# Fitting a nanobody to Enhancer of rudimentary homolog

This site on Enhancer of rudimentary homolog poses a mixed chemical problem. Its strands expose aromatic and aliphatic side chains beside charged and polar ones, so a binder must cover a greasy surface while finding partners for the polar groups it takes out of water. The binder here is a nanobody. All structures and binding outcomes below are computed predictions, not measurements.

Target sequence: MSHTILLVQPTKRPEGRTYTDYESVNGCMEGVCKLYEEHWKRMNPNSPSITYNISQLCDFIDDVADLSCFVYQADTQTYQPYNKDWIKEKIDMLLC

Starting nanobody: QVQLQESGGGLVQAGGSLRLSCAASGQISSSYDMGWFRQAPGKEREFVALIDSSGRSPYYADSVQGRFTISRDNAETTVYLQMNSLKPEDTAVYYCAAIDRRSSSSGPLPAYWGQGTQVTVSS

Computed backbone of the complex, before any changes:
Amino acid sequence: MSHTILLVQPTKRPEGRTYTDYESVNGCMEGVCKLYEEHWKRMNPNSPSITYNISQLCDFIDDVADLSCFVYQADTQTYQPYNKDWIKEKIDMLLC
Amino acid sequence: QVQLQESGGGLVQAGGSLRLSCAASGQISSSYDMGWFRQAPGKEREFVALIDSSGRSPYYADSVQGRFTISRDNAETTVYLQMNSLKPEDTAVYYCAAIDRRSSSSGPLPAYWGQGTQVTVSS
């Protein structure tokens, strides 16, 4: 389990920037999916269930103004940063 | 070869202020994001603040929002952390970081870390 930090700026407005901690990379990736699911619910308030595909999620990630994560590296006691492209790949692997 | 050197740590009473500085040496681009992490005794290292090259887009951890201010001087490739209203819970070693978030790689991004500076807040 690697402590993972997520930085998100959902829109171009800097007031919406957030920081979130996760116990693992997979937990962080699920957190990104939840961001999209909350967005989806706002856009589809009358739908009884959530349905989406990986392409819709990747489009959402591409549209987020800033998204990156930091994964703890025990051997160096530092955090390794990763960008949107890496996050999309990890989520794709998790959902496949 | 890039090296980050922190300074400005020390002992301060609760409610006081400190200003940390971190200067980069070597071939670090001013386009890197720069920031601060900290580690208290017996705790895991945690994020404090990060700022982009424009100096206008900071991130702050919830625990420091409104009390700490990050800023940078791109001419000197130096980042600062102004820490106000300090609490005993802010006691930690503070580490500077420089991160290339502009890389188009899908792998790990370049990152550099300092050796840390001790901040101790007494009650």
């Amino acid at each position: 389990m690697s402590h993972t930090i997520l930085l998100v700026q959902p829109t171009k407005r800097p007031e919406g920037r957030t920081y979130t901690d996760y116990e693992s990379v997979n937990g962080c990736m699920e957190g990104v999916c939840k961001l999209y699911e909350e967005h989806w619910k706002r856009m589809n308030p009358n739908s009884p269930s959530i349905t989406y595909n990986i392409s819709q999620l990747c489009d959402f990630i591409d549209d987020v103004a800033d998204l990156s994560c930091f994964v703890y590296q025990a051997d160096t006691q530092t955090y390794q940063p990763y960008n949107k492209d890496w996050i999309k790949e990890k989520i794709d692997m998790l959902l496949c | 070869q890039v090296q980050l050197q922190e300074s400005g740590g020390g002992l301060v009473q609760a409610g006081g202020s400190l200003r940390l500085s971190c200067a980069a040496s070597g071939q670090i681009s001013s386009s890197y994001d720069m920031g601060w992490f900290r580690q208290a005794p017996g705790k895991e290292r945690e994020f404090v603040a990060l700022i982009d090259s424009s100096g206008r887009s900071p991130y702050y951890a919830d625990s420091v929002q409104g009390r700490f201010t990050i800023s940078r001087d791109n001419a000197e490739t130096t980042v600062y952390l102004q820490m106000n209203s300090l609490k005993p819970e802010d006691t930690a070693v503070y580490y500077c970081a420089a991160i290339d978030r502009r890389s188009s790689s899908s792998g790990p991004l370049p990152a550099y870390w300092g050796q840390g500076t001790q901040v101790t807040v007494s009650s």

Residues are numbered sequentially along each chain, not by an antibody scheme. In the starting model, the nanobody's framework and its CDR2 and CDR3 loops all meet the target. Each mutant is made from and compared with the current lead, initially the starting design.

## The CDR2 and CDR3 loops

What's the likely effect of Pro58→Thr?

Prediction: Likely a loss in binding. In CDR2, Pro58 hydrogen-bonds through its backbone to target Arg17. The mutant cannot be placed reliably on the target, so its contacts are unknown. Proline's rigidity may help position that backbone in this lead.

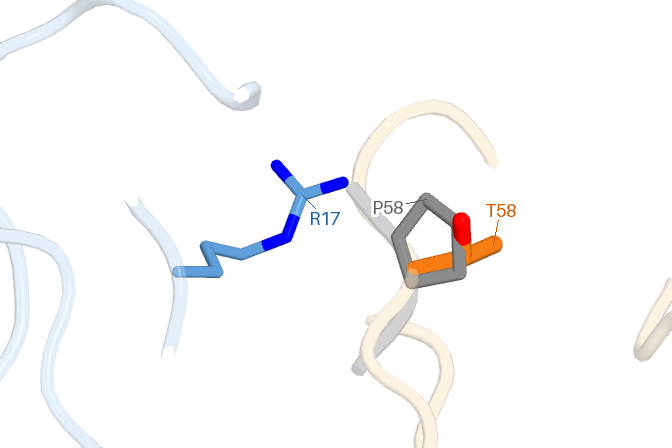
Pro58→Thr overlaid on the lead's pose near target Arg17, with the old side chain gray, the new one orange and target residues blue. Throughout, dashed lines are the polar contacts of just the one model drawn; a bond that most other predictions lack is treated as absent in the text.

Were the binder to carry Ser57→Gly/Pro108→Leu, how would it fare?

Prediction: Likely far worse than the current lead. Ser57 only grazes target Arg17, while Pro108 in CDR3 rests against target Gln80 and Tyr82. No dependable binding arrangement emerges. Both mutations could loosen their loops, but their effects cannot be separated.

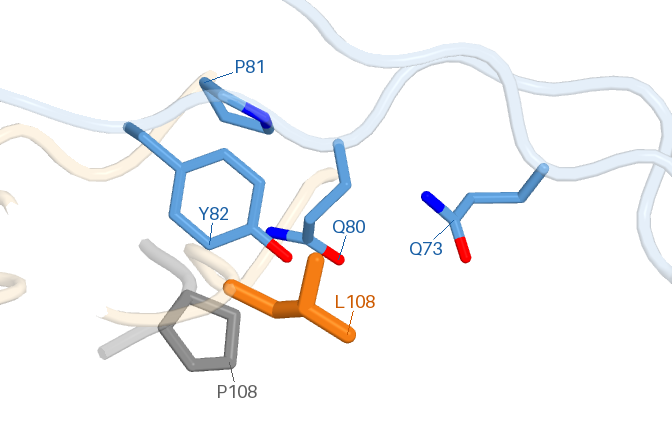
Pro108→Leu overlaid on the lead's pose, with target Gln80, Pro81 and Tyr82.

Does Tyr59→Asp/Ser103→Gly bind better or worse than the current lead?

Prediction: Far worse; modelled binding drops sharply. Tyr59 lies against target Leu7, Arg17 and Asp66 and hydrogen-bonds to Asp66, while the Ser103 backbone bonds to target Asn83. The mutant's placement is uncertain. Aspartate would replace a ring with a negative charge near another, and glycine may slacken CDR3.

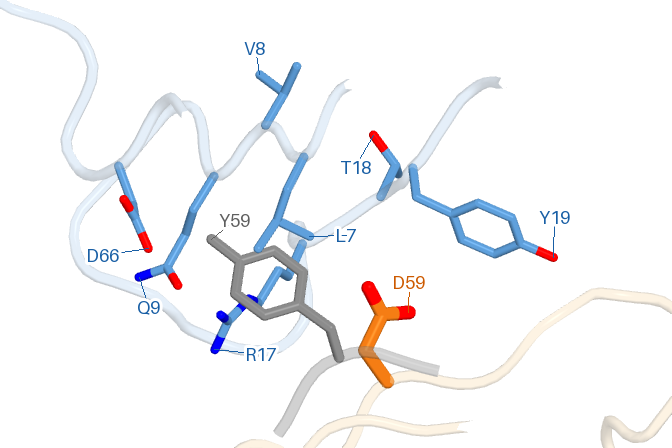
Tyr59→Asp with target Leu7, Arg17, Tyr19 and Asp66.

What's the binding outcome of Ala111→Ser?

Prediction: A reduction in computed binding. Ala111 sets its methyl group against target Pro81. The mutant has no trustworthy pose, but one possibility is that this lead offers the added hydroxyl no partner to repay its removal from water.

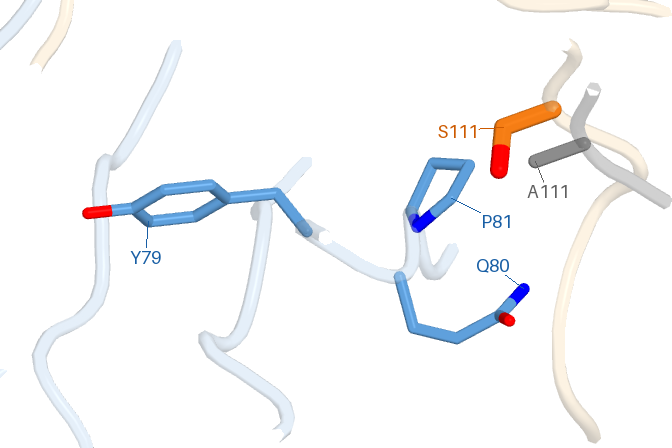
Ala111→Ser with target Tyr79, Gln80 and Pro81.

What is the expected outcome of Ile99→Glu?

Prediction: Probably greatly diminished binding. Ile99 covers target Phe70 and Pro81, both nonpolar. The model cannot settle on a complex for the mutant, plausibly because burying a carboxylate against these rings is costly.

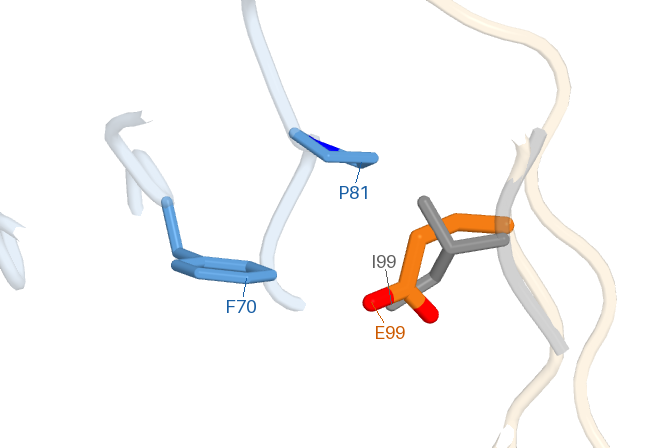
Ile99→Glu with target Phe70 and Pro81.

What's the likely effect of Ser104→Arg/Gly107→Thr?

Prediction: Likely a large loss in binding. Ser104 brushes target Asn83 and Asp85, and Gly107 skims target Tyr82 and Trp86. Arginine could in principle pair with that aspartate, yet no reliable complex appears. Added bulk, or the loss of a bend that glycine permits, may disturb the loop.

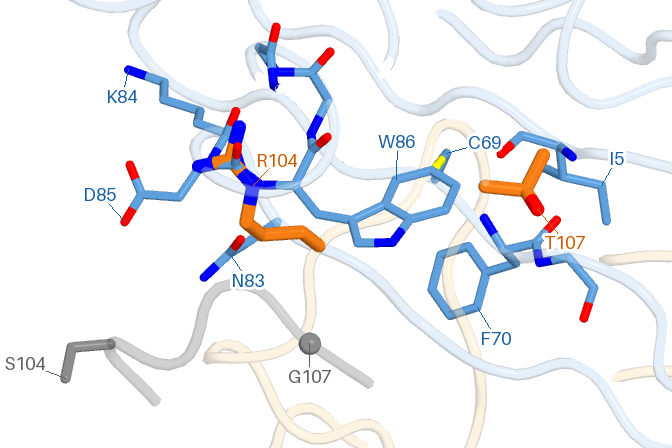
Ser104→Arg/Gly107→Thr overlaid on the lead's pose, with target residues including Phe70, Asn83, Asp85 and Trp86.

How would Gly107→Tyr/Pro108→Leu fare against the current lead?

Prediction: Likely far worse. The binder's glycine and proline sit beside target Gln80, Tyr82 and Trp86, and their replacements cannot be located with confidence. Such a pair often shapes a turn, which larger hydrophobic residues may fail to preserve.

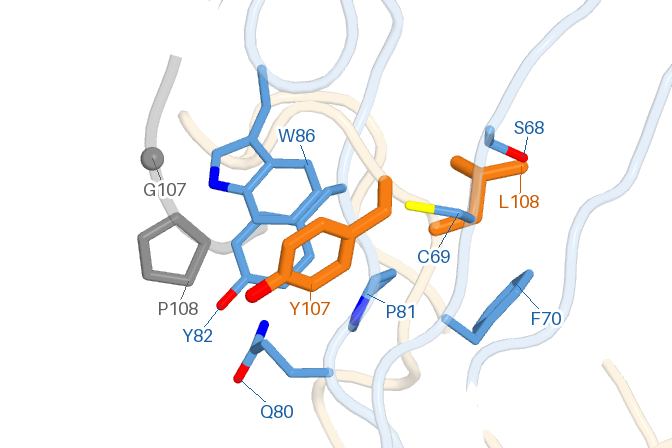
Gly107→Tyr/Pro108→Leu overlaid on the lead's pose, with target Phe70, Gln80, Tyr82 and Trp86.

Does Pro58→Lys bind better or worse than the current lead?

Prediction: Worse; binding is expected to drop. With no secure pose, the fate of the backbone bond to target Arg17 is unknown. Lysine might repel that arginine, but neutral threonine also loses ground, so removing proline from this lead is the simpler inference.

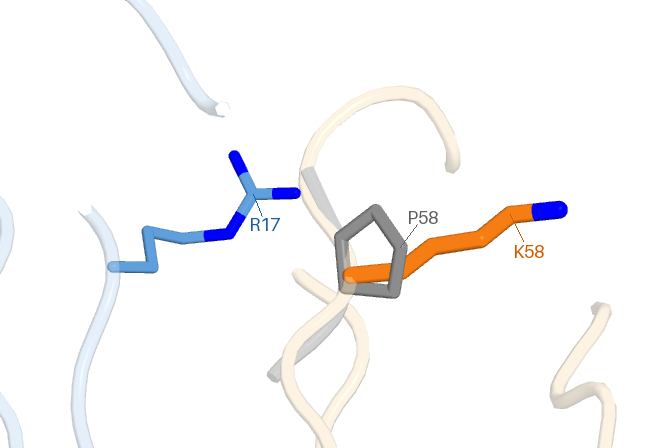
Pro58→Lys overlaid on the lead's pose, with target Arg17.

What's the binding outcome of Ser106→Tyr/Gly107→Trp?

Prediction: A large computed reduction. Ser106 nestles against target Asp85 and hydrogen-bonds to target Glu89, while Gly107 makes little contact. The mutant's position is unresolved. Two large rings may crowd the loop, although every mutation tried at 107 comes with another that could be responsible.

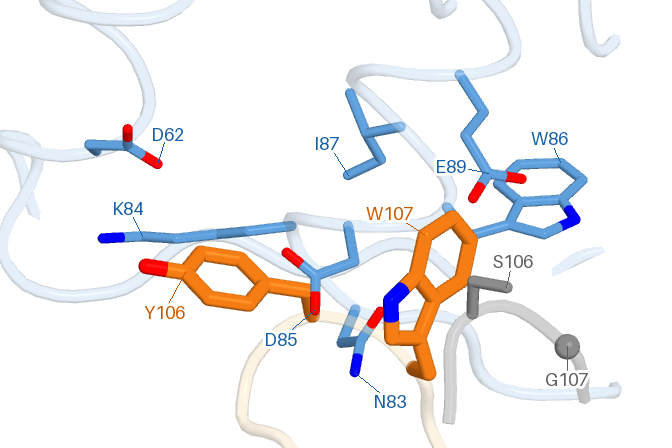
Ser106→Tyr/Gly107→Trp overlaid on the lead's pose, with target Asp85, Trp86 and Glu89.

What is the expected outcome of Pro110→Ile/Ala111→Phe?

Prediction: Probably diminished binding. Both original residues meet target Pro81, Pro110 only faintly. Phenylalanine may be too large for alanine's place, but without a credible pose or separate mutants, that remains a guess.

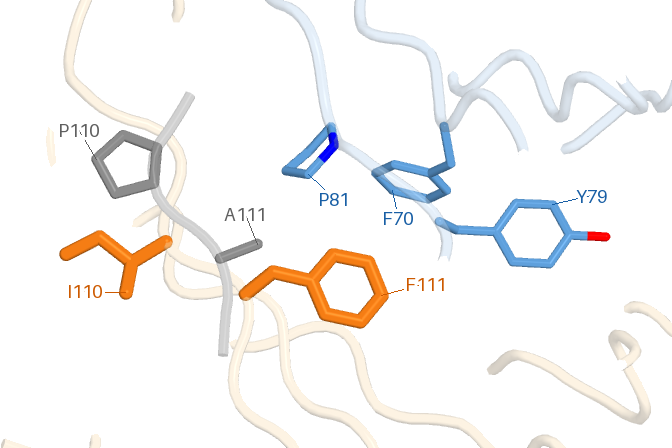
Pro110→Ile/Ala111→Phe with target Phe70, Tyr79 and Pro81.

What's the likely effect of Tyr59→Met?

Prediction: Likely a loss in binding. Methionine is greasy enough for target Leu7, but lacks tyrosine's flat face for target Arg17 and its hydroxyl for target Asp66. The complex is poorly defined, so either feature could matter. The starting design remains the lead.

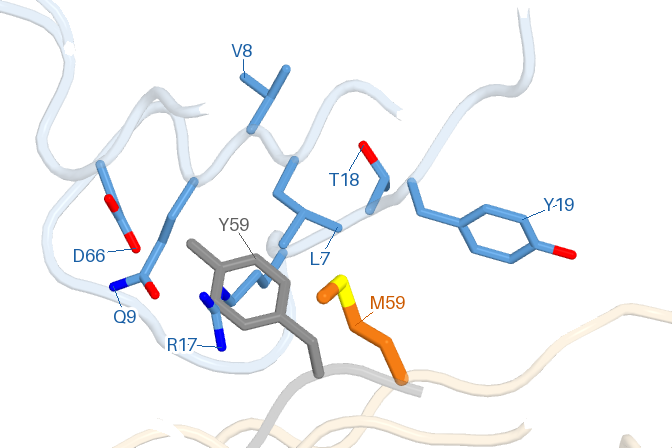
Tyr59→Met with target Leu7, Arg17, Tyr19 and Asp66.

## The patch around target Phe70 and Pro81

Were the binder to carry Ile99→Leu, how would it fare?

Prediction: Likely better, and this mutant becomes the current lead. Leucine covers the same target residues, Phe70 and Pro81, with its branch one carbon farther out. Elsewhere, binder Asp33 gains a salt bridge to target Arg17, plus a hydrogen bond and packing with target Tyr19.

The framework gives up some contacts: Phe37 with target Phe70, Phe47 with target Tyr19, and the Arg45 backbone bond to target Tyr79. The change of shape seems to let the nanobody seat itself differently.

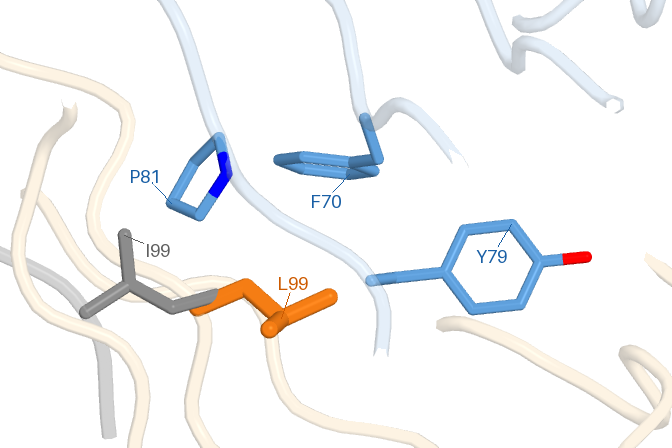
Ile99→Leu with target Phe70, Tyr79 and Pro81.

Does Ala111→Leu bind better or worse than the current lead?

Prediction: Far worse; modelled binding falls steeply. Leucine reaches target Tyr79 as well as Pro81. However, binder Asp33 loses its packing with target Tyr19 and Phe70, as does binder Arg45 with target Gln77. The larger side chain may act as a wedge, gaining contact locally while spoiling the wider fit.

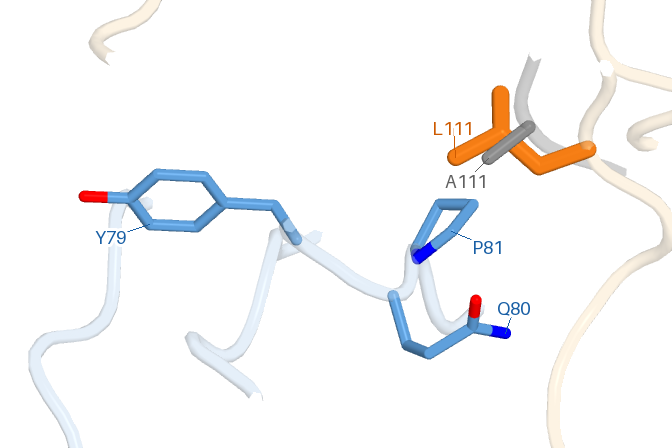
Ala111→Leu with target Tyr79, Gln80 and Pro81.

What's the binding outcome of Leu50→Phe/Ser104→Gly?

Prediction: A large computed reduction. Leu50 spans target Ile5, Tyr19 and Phe70, whereas phenylalanine keeps only Tyr19. Gly104 still grazes target Asn83 but no longer Asp85. Binder Asp33 again loses its aromatic packing, and binder Tyr59 leaves target Thr20.

Gains elsewhere, including a hydrogen bond from binder Arg101 to target Ser68, do not compensate. The rigid ring may fit poorly, though the glycine could also contribute.

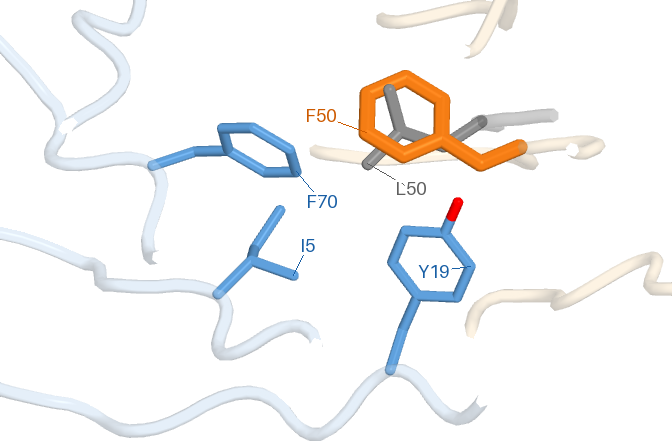
Leu50→Phe with target Ile5, Tyr19 and Phe70.

What is the expected outcome of Ala111→Ser on the current lead?

Prediction: Probably improved binding, and the mutation joins Leu99 in the lead. Serine keeps the contact with target Pro81 and adds a hydrogen bond to the backbone of target Tyr79. Binder Tyr59 picks up target Asp21, while binder Leu109 loses packing with target Tyr82 and Asn83.

The same mutation is unfavorable in the starting design, which differs only at position 99. Leu99 may seat the binder so that the hydroxyl finds a partner.

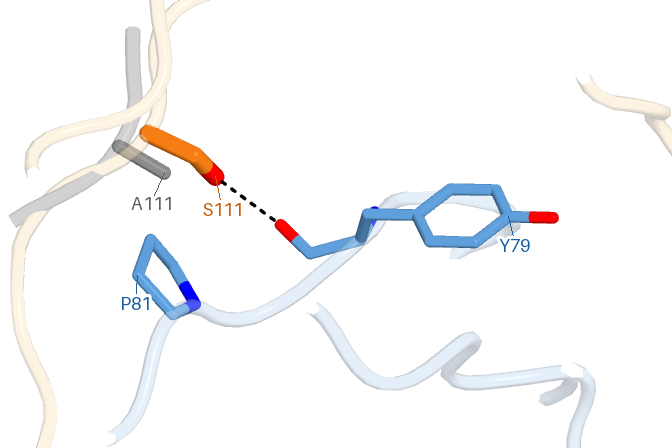
Ala111→Ser with target Tyr79 and Pro81.

## CDR2 and the flanks of CDR3

What's the likely effect of Pro58→Thr/Pro110→Asn?

Prediction: Likely a gain in binding, and both mutations are carried forward. In the lead, Pro58 no longer has a steady target contact, which may make it easier to replace. Thr58 merely brushes target Tyr19, and Asn110, like proline, skims target Pro81.

Binder Ser57, however, gains a hydrogen bond to the backbone of target Arg17. A freer CDR2 might allow this, but neither mutation can be credited alone.

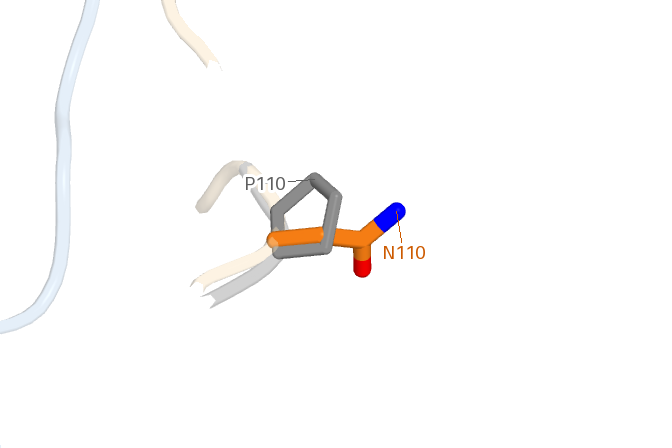
Pro110→Asn, with no target residue close enough to be drawn.

How would Pro108→Glu fare against the current lead?

Prediction: Likely on par, and the mutation is not kept. Pro108 now makes no lasting target contact, and glutamate only just reaches target Gln80. Binder Ser105 loses its backbone bond to target Asn83 at no evident cost. The charge probably stays in water, and proline appears dispensable here in this lead.

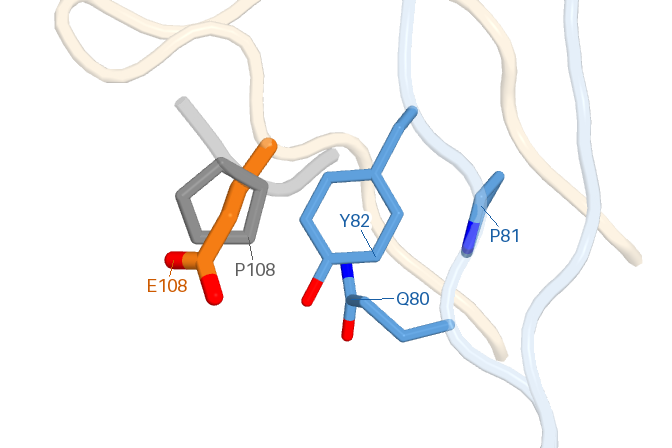
Pro108→Glu with target Gln80, Pro81 and Tyr82.

Does Leu109→Ile bind better or worse than the current lead?

Prediction: Far worse; expected binding drops sharply. In this lead, Leu109 again lies along target Pro81, Tyr82 and Asn83, and its backbone bonds to target Gln80. The mutant yields no convincing complex. Isoleucine branches next to the backbone, which may upset both the packing and that bond.

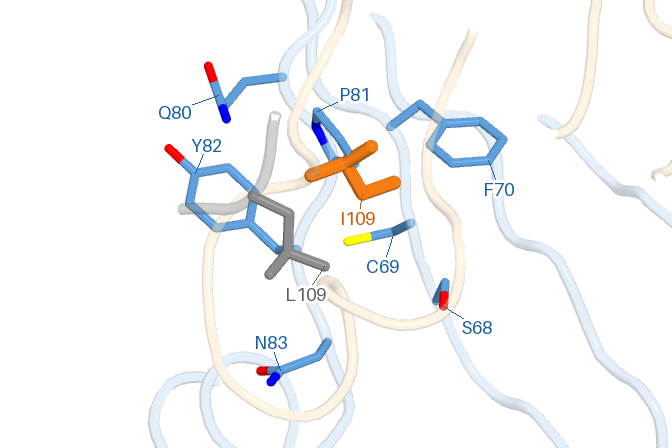
Leu109→Ile overlaid on the lead's pose, with target Gln80, Pro81, Tyr82 and Asn83.

What's the binding outcome of Leu99→Ile?

Prediction: A reduction in computed binding, so leucine stays. Isoleucine touches target Phe70 and Pro81 where leucine now meets only Phe70, but binder Asp33 loses its packing with target Tyr19. This supports the idea that position 99 matters through the fit of the wider interface.

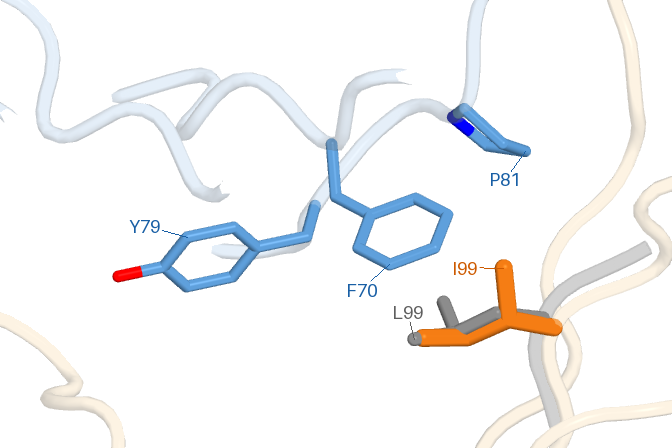
Leu99→Ile with target Phe70, Tyr79 and Pro81.

## The whole interface

The best design carries Pro58→Thr/Ile99→Leu/Pro110→Asn/Ala111→Ser. It is predicted to bind far better than the start, and its interface is modelled with confidence.

Final nanobody: QVQLQESGGGLVQAGGSLRLSCAASGQISSSYDMGWFRQAPGKEREFVALIDSSGRSTYYADSVQGRFTISRDNAETTVYLQMNSLKPEDTAVYYCAALDRRSSSSGPLNSYWGQGTQVTVSS

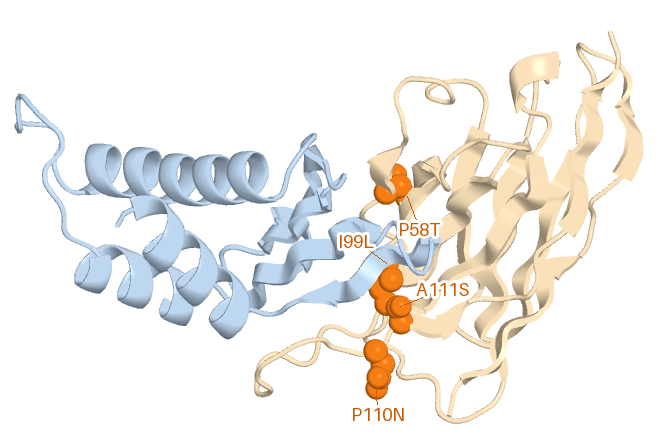
The final complex, with the target pale blue, the binder pale orange and side chains that differ from the start as orange spheres.

What does this target want from a binder?

The predictions favor precisely shaped aliphatic side chains over the nonpolar surface: binder Leu50 and Leu99 on target Phe70, and binder Leu109 along target Pro81 to Asn83. Framework residues Phe37 and Trp113 cover target Tyr79. With Leu99 present, a small hydroxyl at binder position 111 is favored, reaching the target backbone.

Around that center, the models favor matched polar partners. Binder Asp33 and Asp52 pair with target Arg17, binder Arg101 pairs with target Asp66, and binder Tyr59 lies along target Tyr19 to Asp21, bonding to the aspartate. Packing between binder Asp33 and target Tyr19 repeatedly accompanies better predicted binding.

The predictions disfavor a negative charge at binder position 99, isoleucine in place of leucine at 99 or 109, bulk at 111, and the replacements tried for Tyr59. Larger residues at 50 and 107 also look risky, though they appear only in double mutants. Preferences depend on the surrounding design, so a rejected mutation can merit another look once the interface has shifted.